User: What surface does this minibinder cover on its target, a YceI family protein from Streptomycetaceae?

Target: MTRTPPPAATSTAAPVTAPVTAAAATPPATSTPPALRPGRFAIDPVASTLSFTARHLFGLGLVRGTFAIRRGSVDVAEPPAGSTAVTAATAVTAEVDAGSIDTGHTSRDAKVRSATLLDAGRHPVIGFVSERVSETELTGILTVRGVARPVRLQLTDSTVAAEGRAFHVRATTTVDRTAFGVTALRGLAGRSLGITLEITCVHASLRDGTAGWEER

Starting binder: GDPFFEAFLRDAALFMEPDDLREYRATYEDYKRRHGIDPDDYSEDELIAINGRAMFEFARAKAARQ

The two are predicted to dock like this:
Amino acid sequence: MTRTPPPAATSTAAPVTAPVTAAAATPPATSTPPALRPGRFAIDPVASTLSFTARHLFGLGLVRGTFAIRRGSVDVAEPPAGSTAVTAATAVTAEVDAGSIDTGHTSRDAKVRSATLLDAGRHPVIGFVSERVSETELTGILTVRGVARPVRLQLTDSTVAAEGRAFHVRATTTVDRTAFGVTALRGLAGRSLGITLEITCVHASLRDGTAGWEER
Amino acid sequence: GDPFFEAFLRDAALFMEPDDLREYRATYEDYKRRHGIDPDDYSEDELIAINGRAMFEFARAKAARQ
Repeated sequence: MTRTPPPAATSTAAPVTAPVTAAAATPPATSTPPALRPGRFAIDPVASTLSFTARHLFGLGLVRGTFAIRRGSVDVAEPPAGSTAVTAATAVTAEVDAGSIDTGHTSRDAKVRSATLLDAGRHPVIGFVSERVSETELTGILTVRGVARPVRLQLTDSTVAAEGRAFHVRATTTVDRTAFGVTALRGLAGRSLGITLEITCVHASLRDGTAGWEER
Repeated sequence: GDPFFEAFLRDAALFMEPDDLREYRATYEDYKRRHGIDPDDYSEDELIAINGRAMFEFARAKAARQ
């Protein structure tokens, strides 16, 4: 479990006024941290991870696993004229592939995908839509197995790169699977999943390289 | 028989190696004998709790051997 980051949780990006972390230590902030470029950022599914832990066997053991992120976006607003506010994220959406569950155990992963748990055949997308974004916290609605519930994420690290056109954030949360009707395996799989995201986002201008500078 | 336990044990195989599963079954059967447990007298919630207590005994015994 990590932990010495500046604070955070699932799904993504807070306004980034914090210094960038490299290998051994967070680099000292200069006099003004880099601001995010206004516009739409895309979550990079290859450079991003969603991992989880869950206790099993009545709490005696731990299972680790991952899901693949399908896509997501972060909108970053330009601050009002005359404002001292830094550029800030205002909206986040994300989609996760429910069928991509990987705990390293084929039969367990098949059980998790089944109708008794995630029902990934009928509900292939785990979705998130934000309601509030701050530097340290992201809240929104998580939909699992067709059931929508509020979730709160802590944003613990952030880094800004490419002169505000890319960023990385660490987010954590805890999810109670029973809130979504994911109730099988009582005793054998715990209710609470500890979720850790490492999310990399890239501004649309970087992704397109050519006509991507034009809004569509 | 104990149809609740047999269904529980099939799912437990998703989390336990075969040797551990056999030992857990033995621990659970012994637990029932020692405490006079007839599964027909208990609700599903109570049977889950009983399985949990037997699982803690199994874990304790395994730790003592290591």

Reply: It covers a patch made mostly of loops, where the target's hydrophobic L57, F58, L60, L185 and L188 lie alongside H56, S107 and the positively charged R108, K111 and R186. The 66-residue binder meets it mainly with helices 1 and 3. All structures and changes in binding discussed here are computed predictions, with no laboratory measurement behind them. Each candidate is compared with the parent sequence, meaning the best design up to that point.

User: What does L14N/F15W/I48E/F56L do to the binder?

Reply: Predicted affinity falls sharply. In the parent sequence, L14 and F15 on helix 1 lie against the target around R108, while I48 and F56 on helix 3 meet target F58 and L60, respectively. The candidate cannot be placed reliably, so its contacts are unknown and no single replacement can be blamed.

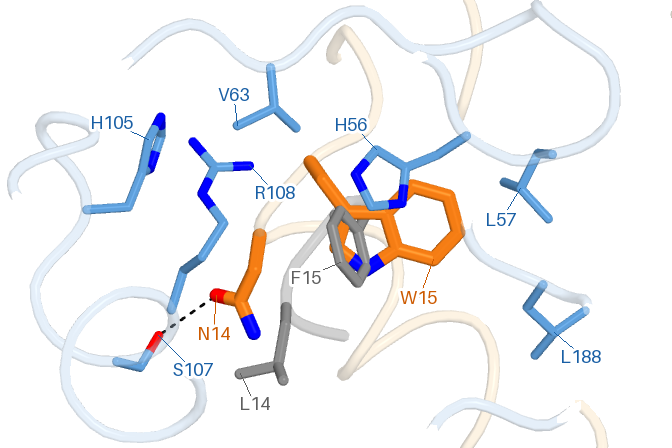
F15W and L14N near target H56, L57 and R108, with old side chains gray, new ones orange and target residues blue. The close-ups each come from a single predicted structure, whose polar contacts are dashed; only those that persist from model to model count as bonds in the text.

User: How about D11W/A12Y?

Reply: There is a large fall in predicted affinity. On helix 1, binder D11 forms a salt bridge with target K111, and binder A12 rests against target L188. No dependable arrangement emerges with the aromatic pair, perhaps because of the lost charge, the added bulk or both.

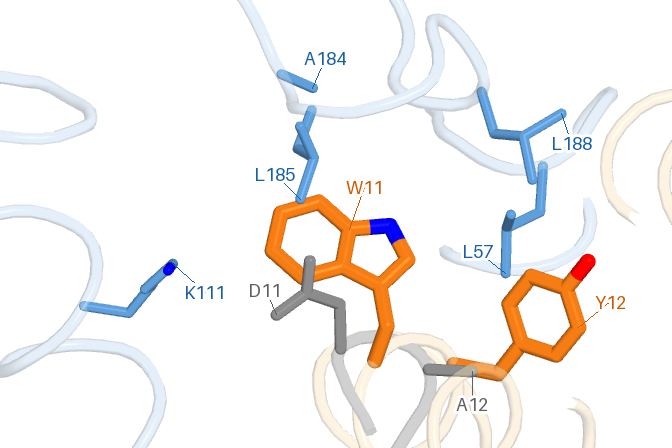
D11W and A12Y beside target K111, L185 and L188.

User: And F15Q alone?

Reply: Predicted affinity drops steeply. The binder's F15 ring nestles among target H56, L57, V63, R108, L185 and L188, whereas the glutamine version has no convincing fit. A polar amide is probably a poor substitute for a ring in this largely hydrophobic pocket.

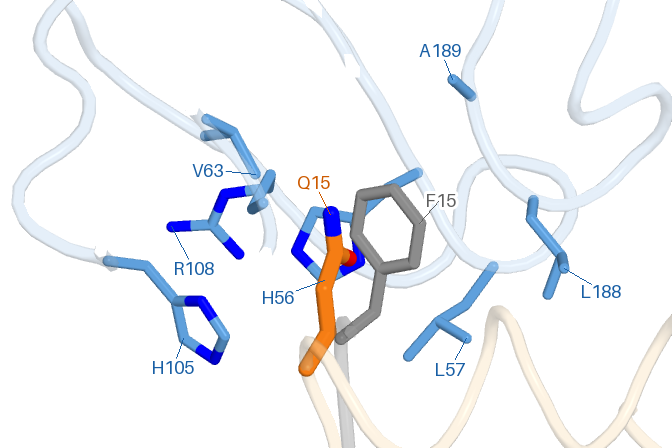
F15Q laid onto the parent sequence's pose, among target H56, L57, R108 and L188.

User: What happens with R10D/D30S?

Reply: Predicted affinity rises, and this becomes the parent sequence. Neither position 10 on helix 1 nor position 30 on helix 2 touches the target consistently, before or after. Binder F56 gains contact with target F58, but the contacts do not explain how either replacement would help.

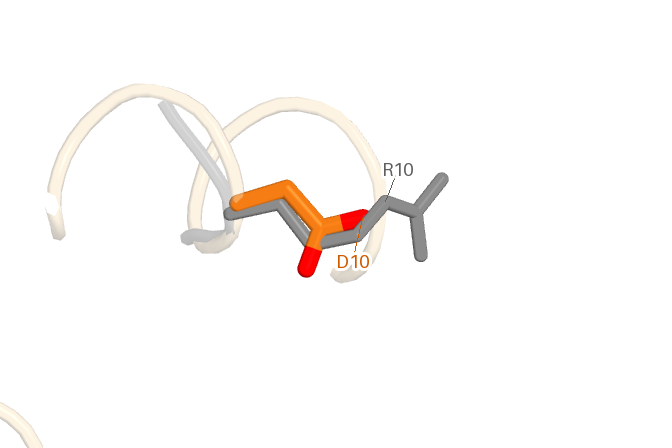
R10D, with no target residue near enough to draw.

User: What about F8I/G52S?

Reply: This pair lowers predicted affinity greatly. Binder F8 on helix 1 lies against target F58 and L188, and binder G52 on helix 3 just grazes the same F58. The candidate's placement is uncertain. Losing the ring may leave a gap, or serine may crowd a spot where glycine fits.

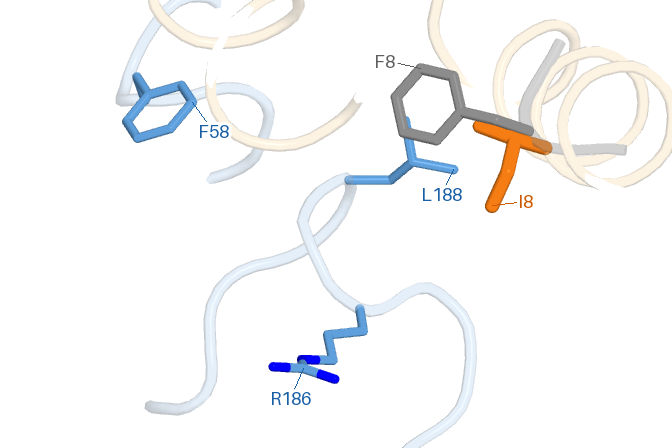
F8I with target F58, R186 and L188.

User: How does L14A fare?

Reply: Predicted affinity falls a long way. Binder L14 presses against target S107, R108 and K111, with a backbone hydrogen bond to R108, while alanine only brushes them. Binder I48 and F56 also lose target F58, and binder F15 loses target V63, suggesting that leucine's bulk helps seat the whole interface.

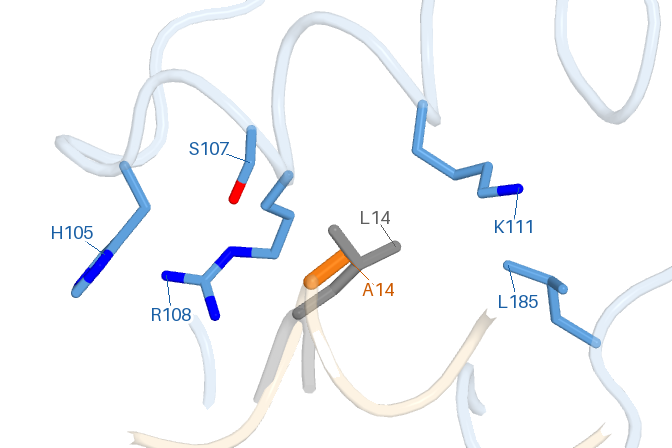
L14A facing target S107, R108 and K111.

User: And A59G?

Reply: Predicted affinity is essentially unchanged, so the parent sequence stays. Removing this helix 3 methyl group leaves only a faint contact with target L60. Binder M55 picks up that leucine, while binder F56 loses both it and target F58. The methyl seems dispensable.

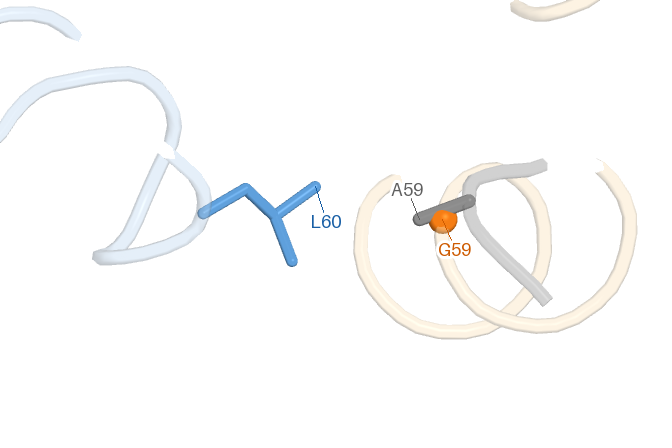
A59G next to target L60.

User: What does N51Y do?

Reply: It raises predicted affinity and is carried forward. At this helix 3 position, asparagine and tyrosine both only skim target F58. An aromatic side chain may suit that hydrophobic neighbour better, though the contacts show no clear reason for the gain.

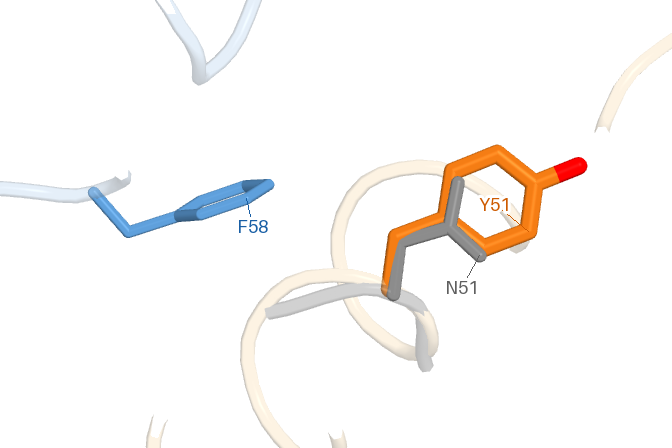
N51Y next to target F58.

User: How about L14W/F15V/E44S/D45E?

Reply: Predicted affinity falls heavily. Binder W14 reaches target L185 but lacks the backbone hydrogen bond to target R108, and binder V15 retains only target L57 from the ring's pocket. On helix 3, S44 gives up a salt bridge to target R186, while binder E45 keeps one. An underfilled pocket is a plausible cause, but it is not isolated here.

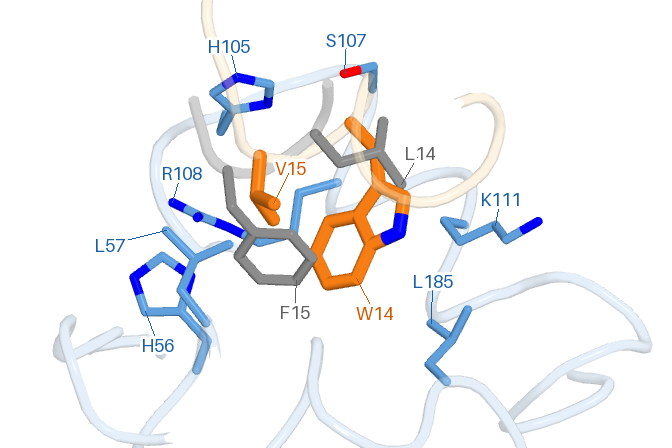
F15V and L14W among target L57, R108, K111 and L185.

User: What comes of F4L/F8W/F15Y/Y51S?

Reply: A steep fall in predicted affinity. Binder W8 still meets target F58 and L188, and binder Y15 keeps its pocket neighbours except target V63. Binder position 4 loses a glancing contact with target R186, and position 51 still skims target F58. These modest shifts do not account for so large a loss.

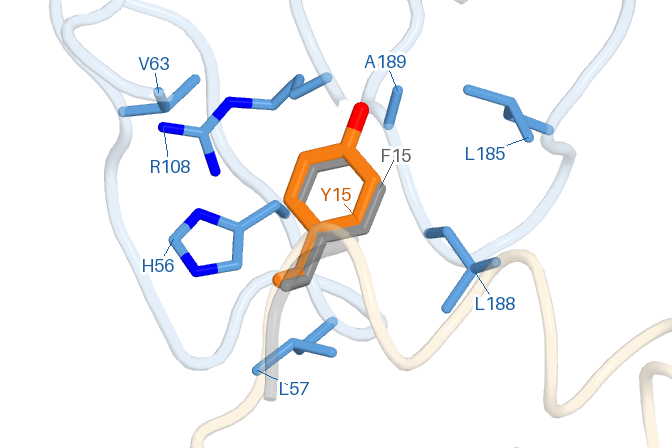
F15Y surrounded by target H56, L57, V63 and L188.

User: And D11E/A12K/F15L/E44D?

Reply: Predicted affinity drops sharply, and no trustworthy complex emerges. Binder positions 11 and 44, which pair with target K111 and R186 in the parent sequence, keep their charge but change reach. Leucine removes the ring at 15, and lysine puts a long, charged chain where alanine meets target L188. Any of these could contribute.

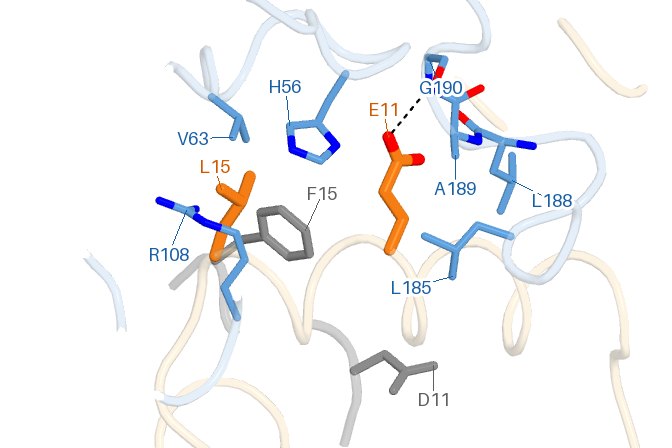
F15L and D11E near target H56, R108, L185 and L188.

User: What about F15Y/I48S?

Reply: The fall in predicted affinity is large. Binder Y15 stays in the pocket but loses target L185, and binder S48 hardly reaches target F58 and R186, which isoleucine lies against. Burying a hydroxyl at 15 and removing hydrophobic bulk at 48 could each be costly.

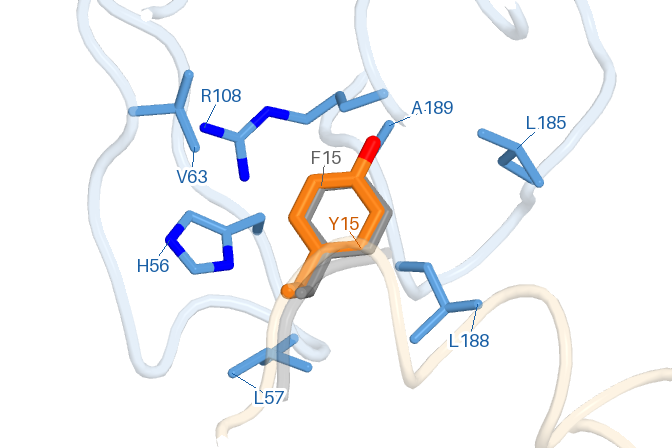
F15Y with target L57, R108, L185 and L188.

User: How does F4I/M55F fare?

Reply: Predicted affinity falls. On helix 3, F55 spreads across target L57, F58 and L60, where methionine meets only F58. However, binder I48 loses target F58 and R186, binder A59 loses target L60, and binder position 4 no longer grazes R186. The ring may gain its contacts at its neighbours' expense.

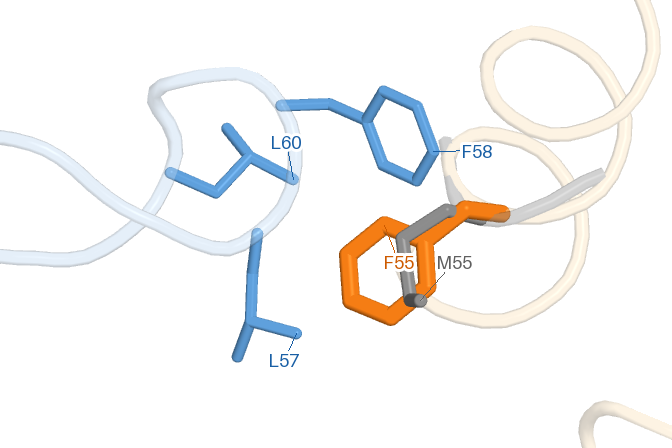
M55F against target L57, F58 and L60.

User: What happens with F4P/E6D/Y42K/F56H?

Reply: Predicted affinity rises, and all four replacements join the parent sequence. Binder H56 hydrogen-bonds to the backbone of target F58 and lies against that residue, while keeping phenylalanine's contact with target L60. Binder Y51 settles onto target F58, and binder M55 reaches target L57. The binder's P4 and D6 on helix 1 and K42 in a loop make no lasting contact. Histidine's ability to combine a flat ring with a hydrogen bond is an attractive explanation, but it is not tested alone.

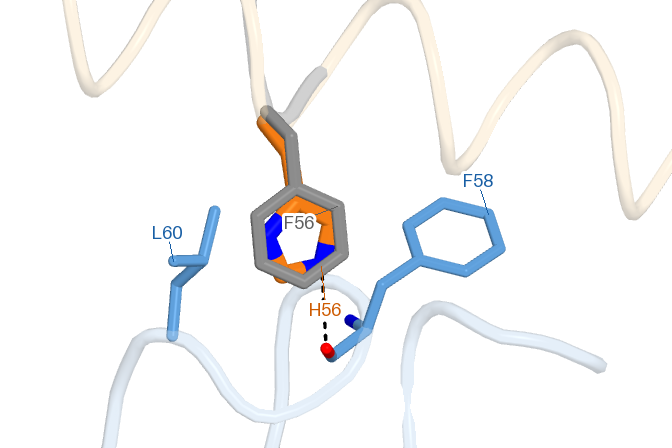
F56H beside target F58 and L60.

User: And F15M?

Reply: It lowers predicted affinity. Binder M15 keeps target H56, L57 and R108 but loses L185 and L188. Methionine is hydrophobic, yet its slim, flexible chain apparently cannot span the pocket as the ring does.

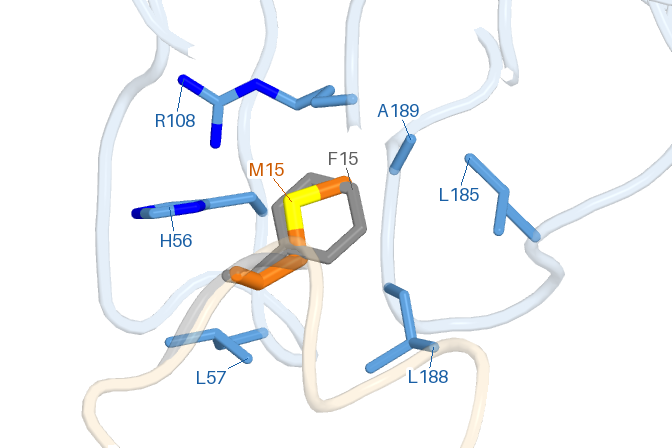
F15M among target H56, L57, R108, L185 and L188.

User: What does D11A/L14F/F15E/I48Y do?

Reply: Predicted affinity falls far below that of the parent sequence. Binder E15 makes a hydrogen bond to target H56 and a salt bridge to target R108, but abandons the pocket's leucines. Binder A11 loses the bridge to target K111, and binder F14 has its backbone hydrogen bond with target S107 instead of R108. Binder Y48 keeps isoleucine's partners, while binder M55 trades target L57 for L60. The new polar bonds seem unable to repay the losses.

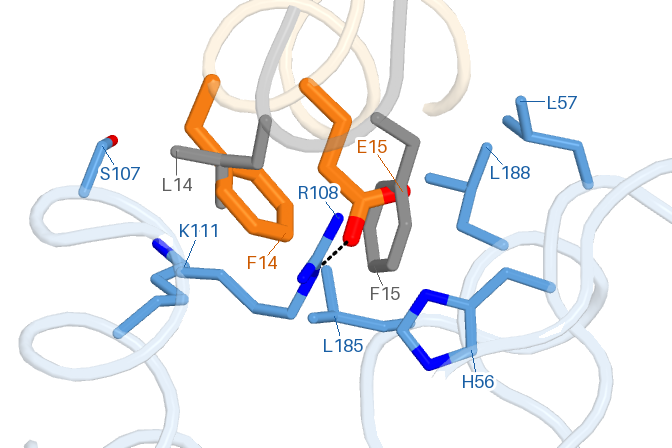
F15E and L14F near target H56, S107, R108 and K111.

User: How about D11L/A12Q/M16A/G52N?

Reply: Predicted affinity drops greatly, and the binder has no reliable position. The replacements remove the charge that pairs with target K111, shorten the binder loop residue that meets target L57, and enlarge the small residues facing target L188 and F58. Their effects cannot be separated.

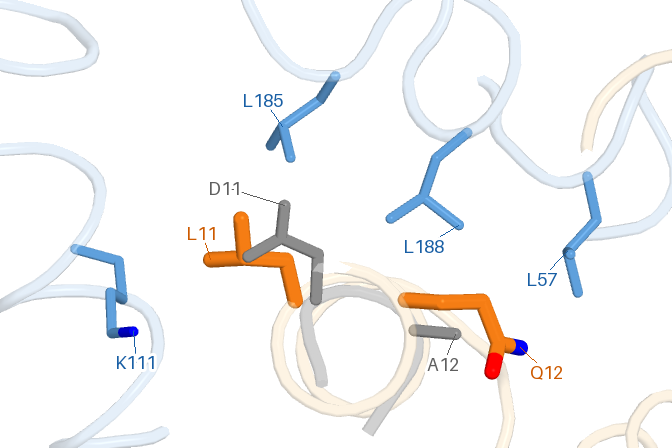
D11L and A12Q beside target K111, L185 and L188.

User: Which design is best overall?

Reply: It is the one carrying F4P/E6D/R10D/D30S/Y42K/N51Y/F56H. Its predicted affinity is far above the start's, and its interface is modelled with confidence.

Final binder: GDPPFDAFLDDAALFMEPDDLREYRATYESYKRRHGIDPDDKSEDELIAIYGRAMHEFARAKAARQ

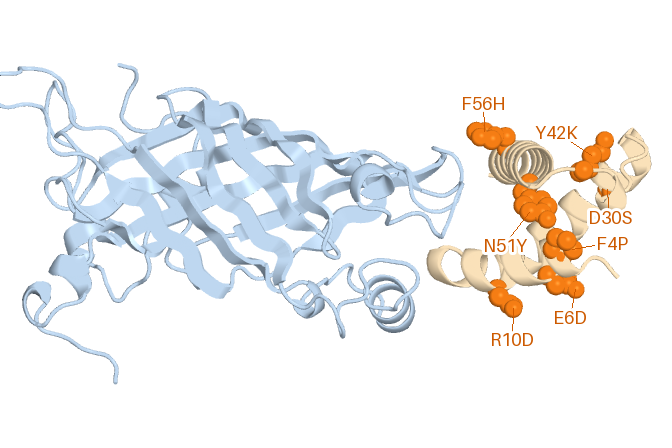
The final complex, with the target pale blue, the binder pale orange and side chains that differ from the start as orange spheres.

User: So what does this target want from a binder?

Reply: The predictions most clearly favor phenylalanine at binder position 15, spanning the pocket from target L57 to L188, and leucine at 14, against target S107, R108 and K111. Single replacements support both. With less direct evidence, they favor keeping binder F8, M16 and I48 as hydrophobic contacts, small residues at 12 and 52, and the acidic D11 and D45 opposite target K111 and R186.

Around target F58 and L60, the favored helix 3 has tyrosine at 51, methionine at 55 and a histidine at 56 that reaches the target backbone, while position 59 accepts alanine or glycine. The predictions argue against shrinking binder L14 or making F15 slimmer or polar. Candidates that enlarge 12 or 52, or remove the charge at 11, also fare badly, though always alongside other replacements.